User: The target is bacterial riboflavin synthase.

Target sequence: MDKIFTGVVQGTALILKIEENNDHLIHIVQFPEELLTGLAIGDSVSYNGCCLTVAAIDNSHVGFYLFTDTLLKTALGRLAAGDKVNIERVAA

Starting nanobody sequence: DVQLQASGGGSVQAGGSLRLSCVASQNINRFLFMGWYRQVPGSQRERVALISKAGASYAGSVEGRFTISRDNAKNSIYLQMNNLKPEDSAVYYCRALTADSYWGQGTQVTVSS

A model of the two together, with the target as the first chain:
Amino acid sequence: MDKIFTGVVQGTALILKIEENNDHLIHIVQFPEELLTGLAIGDSVSYNGCCLTVAAIDNSHVGFYLFTDTLLKTALGRLAAGDKVNIERVAA
Amino acid sequence: DVQLQASGGGSVQAGGSLRLSCVASQNINRFLFMGWYRQVPGSQRERVALISKAGASYAGSVEGRFTISRDNAKNSIYLQMNNLKPEDSAVYYCRALTADSYWGQGTQVTVSS
């Protein structure tokens, strides 16, 4: 079976934890399997329409920094643990 | 089930250096983030530095003076603290983050002028 180049992958992911620090938030998010294939640290993903960089991955858990600049320009600061987010990425 | 043991605190004159160590009871590759926080009496704990496989981030007040690092073979992270100032005096705590979070015991850093 040939490995097929995959295009854009999209779906929803669940926020498990939001860590608040004095100058940023950390979101720890559970990704479904279809969003994890080929995902690497340093990749960019669309996160409710905002471009974020993957800071950490362990199994199905993906970590993101949300810095003050991003929080001021977007509605991401209103999210809470238990919320779902739309994810879009280019699969490798 | 995760234990974090912090050490390396002490007293030093302003301008001096200290190196904090934190040893985890488990393989640190399982944590999404690890880092150092500090607390002065009467205040909330504040982030000093965090590290993931993507790199490190620092509080603005310590950037350029402190360096966080990790050693997977020793299941440890470190905080190299240079050019210490009296305002750096605090109890320093090691932290590890997954979907859960874990704290180590504090280690006191005292910087005299």

All structures and effects on binding discussed here are computed predictions, not laboratory measurements.

Would Ala54 to Gly, in the binder's CDR2, be a step backward?

Expert: No, it is a predicted step forward. Ala54 rests against target Ala55, whereas Gly54 forms a backbone-to-backbone hydrogen bond with it, perhaps because losing the methyl lets the chains approach. Binder Tyr37 also gains a hydrogen bond to target Glu19, and binder Ser57 meets target Tyr65. This variant becomes the baseline, the design that subsequent substitutions build on and are compared with.

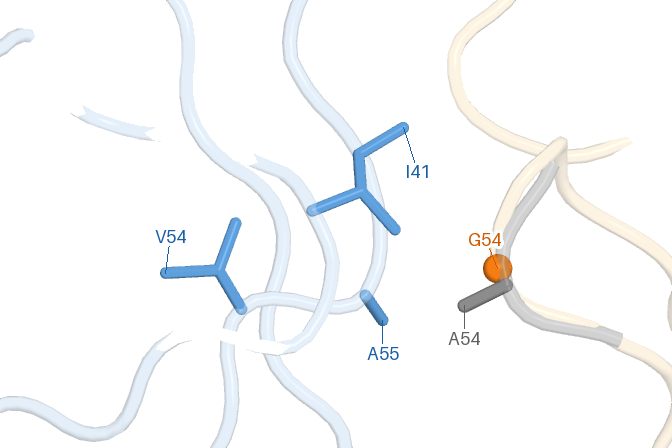
Ala54 to Gly, with the old side chain in gray, the new residue in orange, and target Ile41, Val54 and Ala55 in blue. Only one of the repeated predictions is pictured each time, with dashes for its possible hydrogen bonds; the description keeps to bonds found in a majority of the models.

User: True or false: with Ala99 to Arg in CDR3, the binder no longer binds as well as the baseline.

Expert: True, it is predicted to bind far less well. Ala99 sits against target Leu16, while arginine only grazes target Lys17, Ile28 and His61. Binder Tyr37 also loses its bond to target Glu19. A long, charged side chain seems a poor replacement for a small hydrophobic contact.

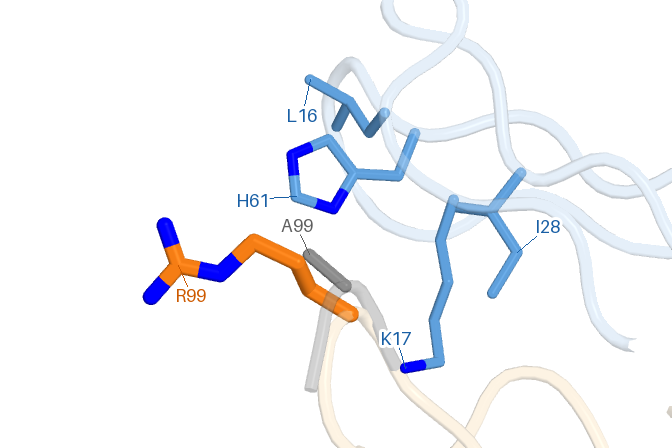
Ala99 to Arg, with target Leu16, Lys17, Ile28 and His61.

User: Is the Thr98 to Ser variant, also in CDR3, worth pursuing?

Expert: Not for binding, which is predicted to be about unchanged. Both residues only brush target Lys17 and Ile28, so threonine's methyl appears to add little. The baseline keeps Thr98.

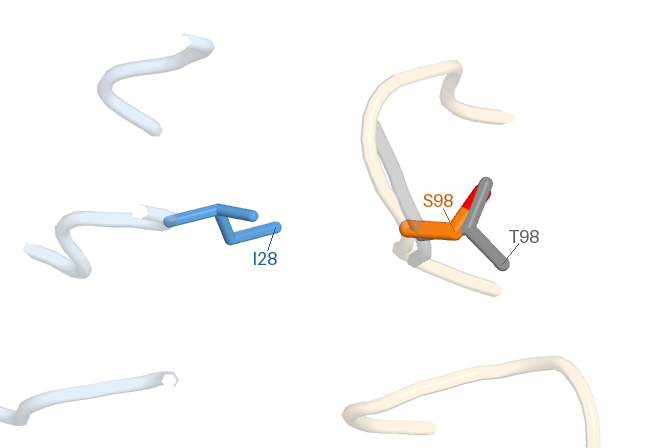
Thr98 to Ser, beside target Ile28.

User: Would Ser101 to Asp in CDR3 set the binder back?

Expert: Yes, predicted binding worsens sharply. Serine scarcely reaches target Lys17; aspartate forms a salt bridge with it but also lies near the negative target Glu19. All the contacts gained with Gly54 disappear, although binder Leu97 picks up target Ile28. Repulsion and a shifted fit may outweigh the new bridge.

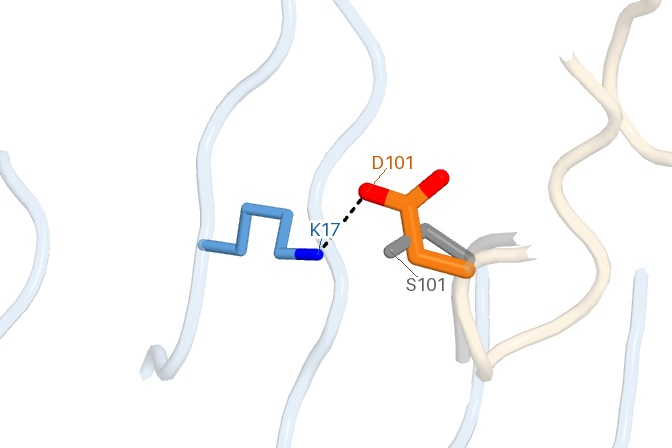
Ser101 to Asp near target Lys17, with the old binder overlaid on the new pose.

User: True or false: Phe33 to Leu in CDR1 weakens binding relative to the baseline.

Expert: True, and the predicted loss is large. Phe33 lies across target Ile26, Ala55, Ala56, Gly63 and Tyr65. The leucine variant cannot be placed reliably on the target, which suggests that this mostly nonpolar patch needs the breadth of an aromatic ring.

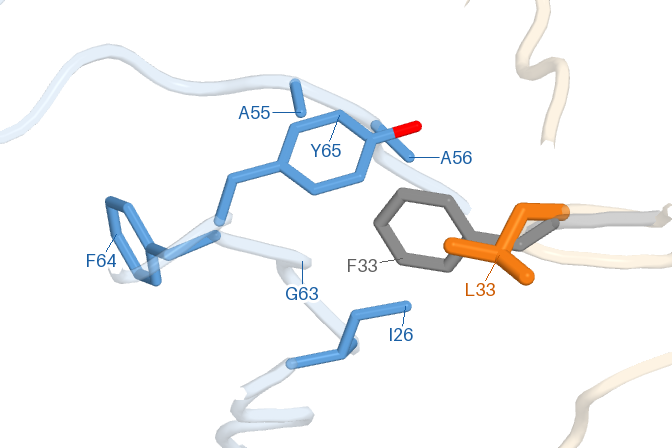
Phe33 to Leu, overlaid on the earlier pose, with target Ile26, Ala55, Ala56, Gly63, Phe64 and Tyr65.

User: Is Leu32 to Phe, next door in CDR1, worth pursuing?

Expert: No, it is expected to bind much worse. Leu32 nestles among target Ile28, Ala56, Ile57, Asp58 and His61, and with phenylalanine no dependable binding arrangement emerges. Both are hydrophobic, so shape probably matters here.

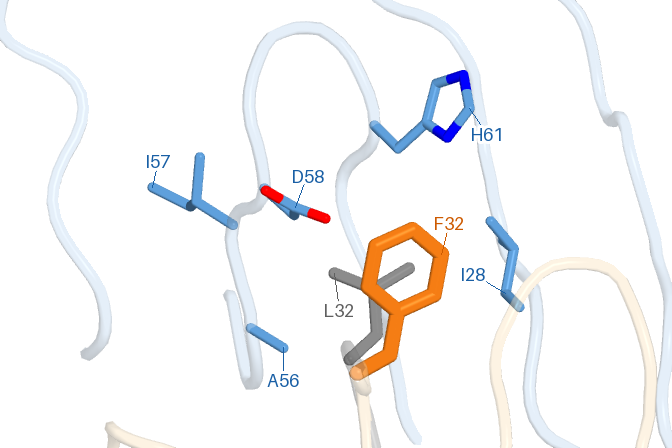
Leu32 to Phe, among target Ile28, Ala56, Ile57, Asp58 and His61.

User: Would Lys53 to Val in CDR2 be a step backward?

Expert: Yes, a large one in the predictions. Either residue contacts target Ile41, but with valine the binder loses the hydrogen bonds from its Gly54 to target Ala55 and its Tyr37 to target Glu19, plus its Ser57 contact with target Tyr65. Valine branches next to the backbone and may disturb the loop's shape.

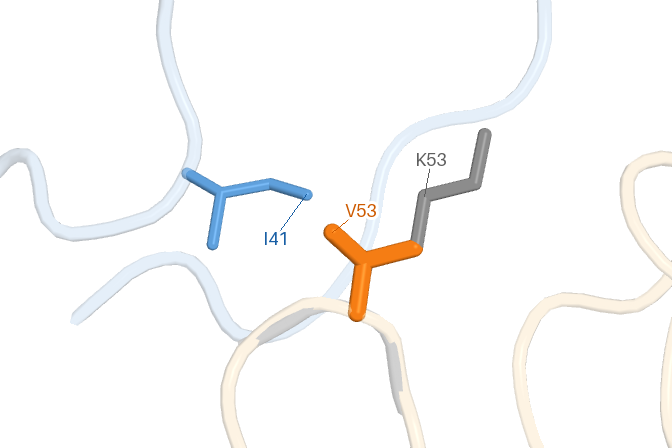
Lys53 to Val, beside target Ile41.

User: True or false: with Ser101 to Gly in CDR3, binding falls below the baseline.

Expert: False; it is predicted to bind better. Glycine, like serine, makes only marginal contact with target Lys17, so the contacts do not explain the gain. The baseline now carries Gly54 and Gly101.

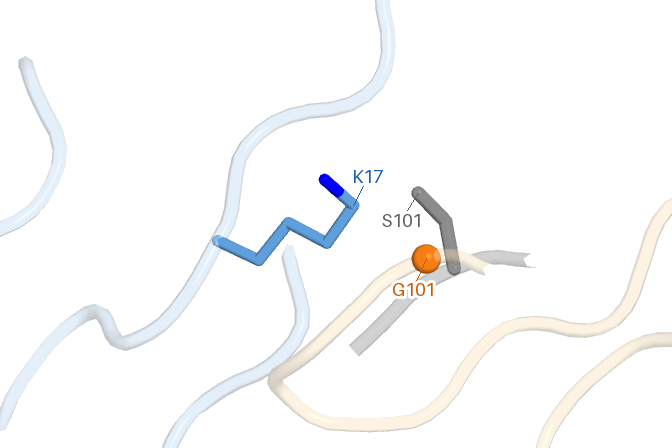
Ser101 to Gly, near target Lys17.

User: Is the Arg30 to Tyr variant in CDR1 worth taking further?

Expert: No, its computed binding is worse. Both side chains merely skim target Asp58, leaving no clear explanation in the contacts. Arginine might offer a longer-range attraction to that acid which neutral tyrosine lacks.

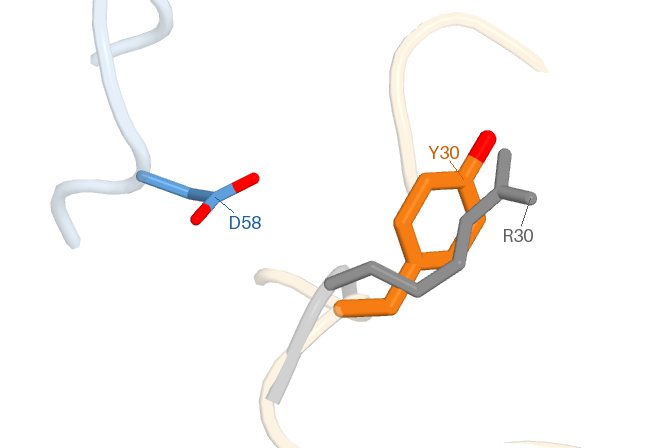
Arg30 to Tyr, near target Asp58.

User: Would Arg95 to Tyr in CDR3 cost the binder ground?

Expert: Yes, modelled binding drops steeply. Arg95 forms a salt bridge with target Glu19, despite lying near the positive target Lys17. Tyrosine cannot make that bridge, and the variant has no trustworthy placement, so the charge pair may help anchor the binder.

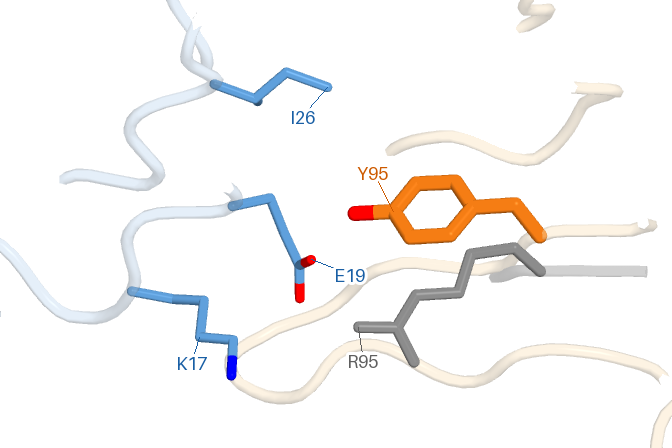
Arg95 to Tyr, with target Lys17, Glu19 and Ile26.

User: True or false: Leu32 to Ala in CDR1 leaves the binder weaker than the baseline.

Expert: True, far weaker by prediction. Alanine has little with which to fill leucine's place between target Ile28, His61 and their neighbors, and the complex becomes uncertain. Since phenylalanine also fares badly, the site appears to want leucine's particular size and shape.

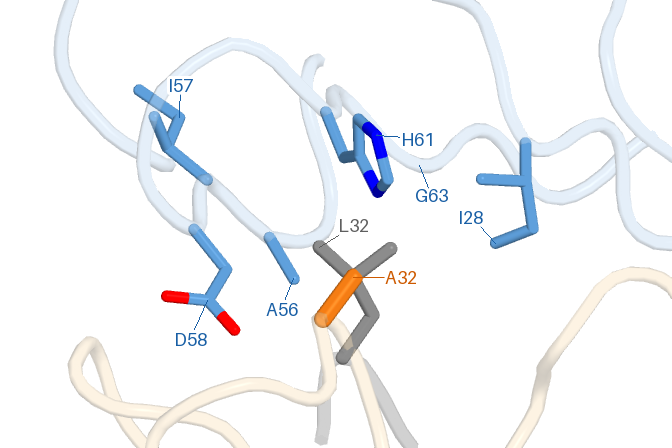
Leu32 to Ala, among target Ile28, Ala56, Ile57, Asp58, His61 and Gly63.

User: Is Asn29 to Asp in CDR1 worth pursuing?

Expert: Not for binding; the prediction is about the same. Either residue hardly touches target Asp58, so the added negative charge is probably too peripheral to matter. Asn29 stays.

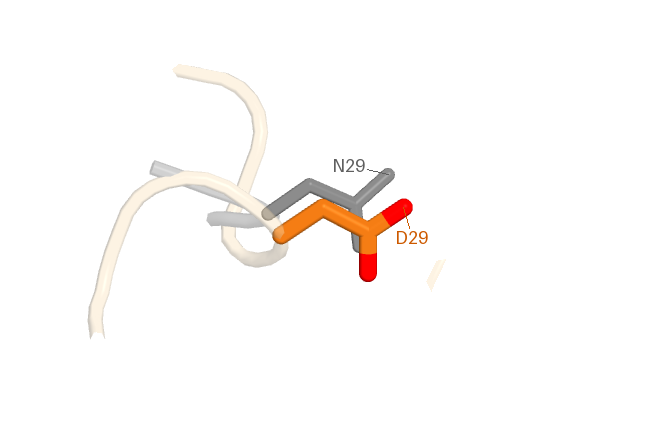
Asn29 to Asp, with no target residue close enough to be drawn.

User: Would Ser57 to Val in CDR2 be a step backward?

Expert: No, predicted binding improves. In the current baseline Ser57 only brushes target Tyr65, whereas valine settles against it. Its methyl groups plausibly suit the aromatic ring better than a small hydroxyl does. Val57 joins Gly54 and Gly101 in the baseline.

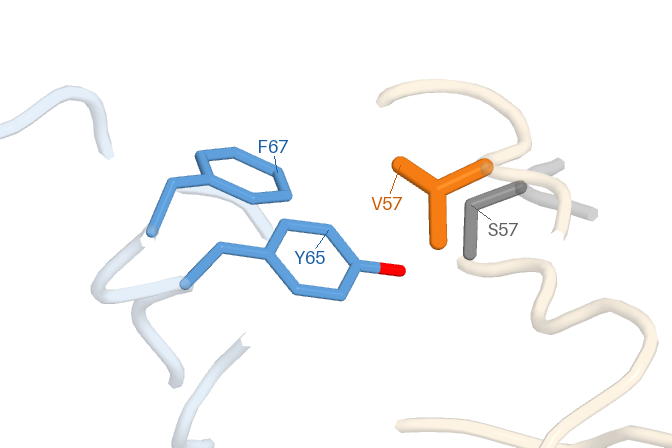
Ser57 to Val, with target Tyr65 and Phe67.

User: True or false: with Thr98 to Trp in CDR3, the binder no longer matches the baseline.

Expert: True, it is expected to bind much less well. Tryptophan keeps threonine's glancing contacts with target Lys17 and Ile28 and adds only another with target Asp58. Meanwhile, binder Ala99 leaves target Leu16, and binder Tyr37 loses its bond to target Glu19. Because serine is tolerated, bulk is the likely problem.

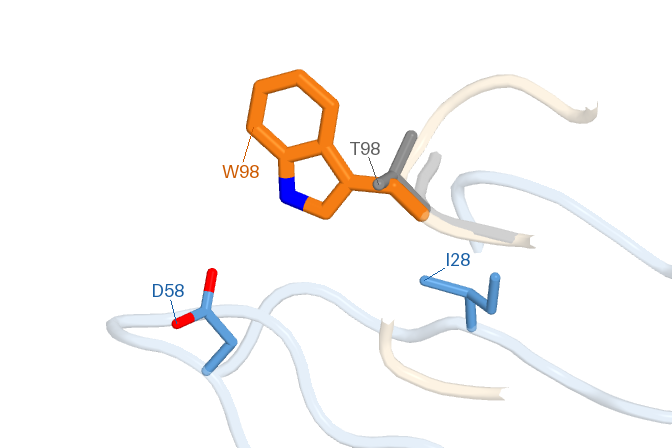
Thr98 to Trp, with target Ile28 and Asp58.

User: Does Gly101 to Trp in CDR3 merit pursuing?

Expert: No, its predicted binding is far worse. Where glycine barely reaches target Lys17, tryptophan presses against target Glu19, and binder Leu50 and Leu97 gain contacts with target Ile26 and Ile28, respectively. But in the binder's framework, Tyr37 loses its hydrogen bond and packing with target Asn21, and Arg47 loses its salt bridge to target Asp23. Taken with aspartate and serine, this suggests that smaller is better here.

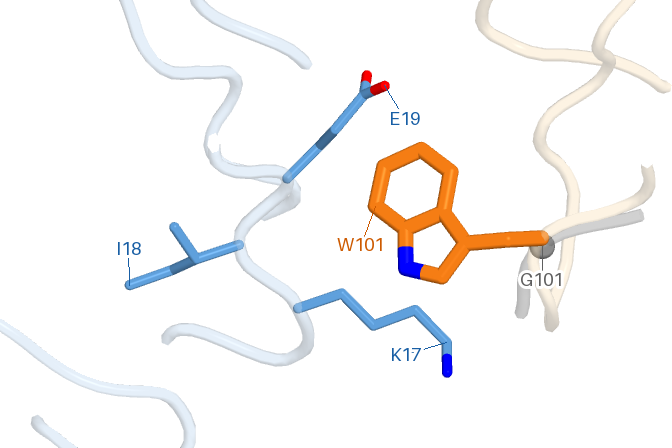
Gly101 to Trp, with target Lys17, Ile18 and Glu19.

User: Would Leu97 to Trp in CDR3 be a setback?

Expert: Yes, computed binding worsens greatly. Leu97 lies against target Glu19, while the tryptophan variant finds no convincing position on the target. Its contacts are therefore unknown, though the double ring may be too large for the space.

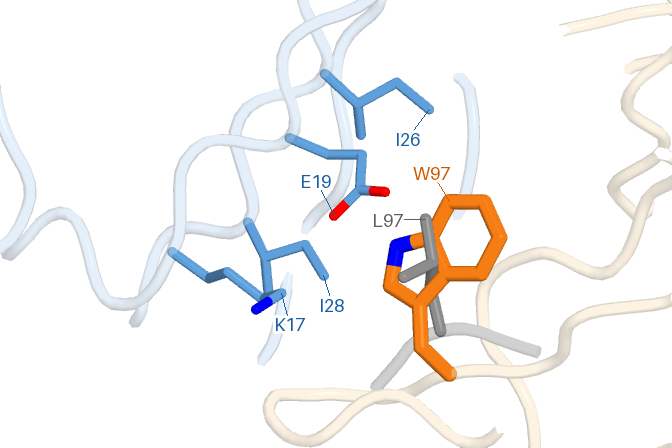
Leu97 to Trp, with target Lys17, Glu19, Ile26 and Ile28.

User: Which design comes out best, and what does this target want from a binder?

Expert: The best combines Ala54 to Gly, Ser57 to Val and Ser101 to Gly. It is predicted to bind far better than the starting design, with a confidently modelled interface.

Final sequence: DVQLQASGGGSVQAGGSLRLSCVASQNINRFLFMGWYRQVPGSQRERVALISKGGAVYAGSVEGRFTISRDNAKNSIYLQMNNLKPEDSAVYYCRALTADGYWGQGTQVTVSS

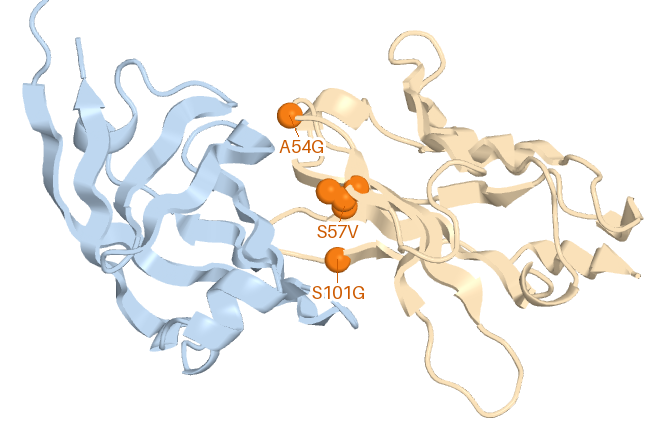
The final complex, with the target in pale blue, the binder in pale orange, and side chains that differ from the start as orange spheres.

The predictions favor a closely fitted hydrophobic center on the target's strands. With residues numbered sequentially along each chain, as throughout, that means binder Leu32 against target Ile28 and His61, the aromatic binder Phe33 over target Ile26 and Gly63, and a compact nonpolar binder Val57 on target Tyr65. Binder Leu97 and Ala99 add packing on target Glu19 and Leu16, and binder Lys53 lies against target Ile41.

Around that center, they favor matched polar partners: binder Arg95 with target Glu19, binder Tyr37 with target Glu19 and Asn21, and binder Arg47 with target Asp23 and His24. Binder Ser52 and Gly54 hydrogen-bond to the backbone of target Ala55. The case for Tyr37, Arg47 and Ser52 rests on contacts alone, since no variant changes them.

The predictions prefer glycine at binder positions 54 and 101. They argue against resizing Leu32, replacing the ring of Phe33, trading Arg30 or Arg95 for tyrosine, putting valine at 53 or aspartate at 101, and adding bulk at 97, 98, 99 or 101. A new contact is not expected to help when it comes at the expense of the existing polar network.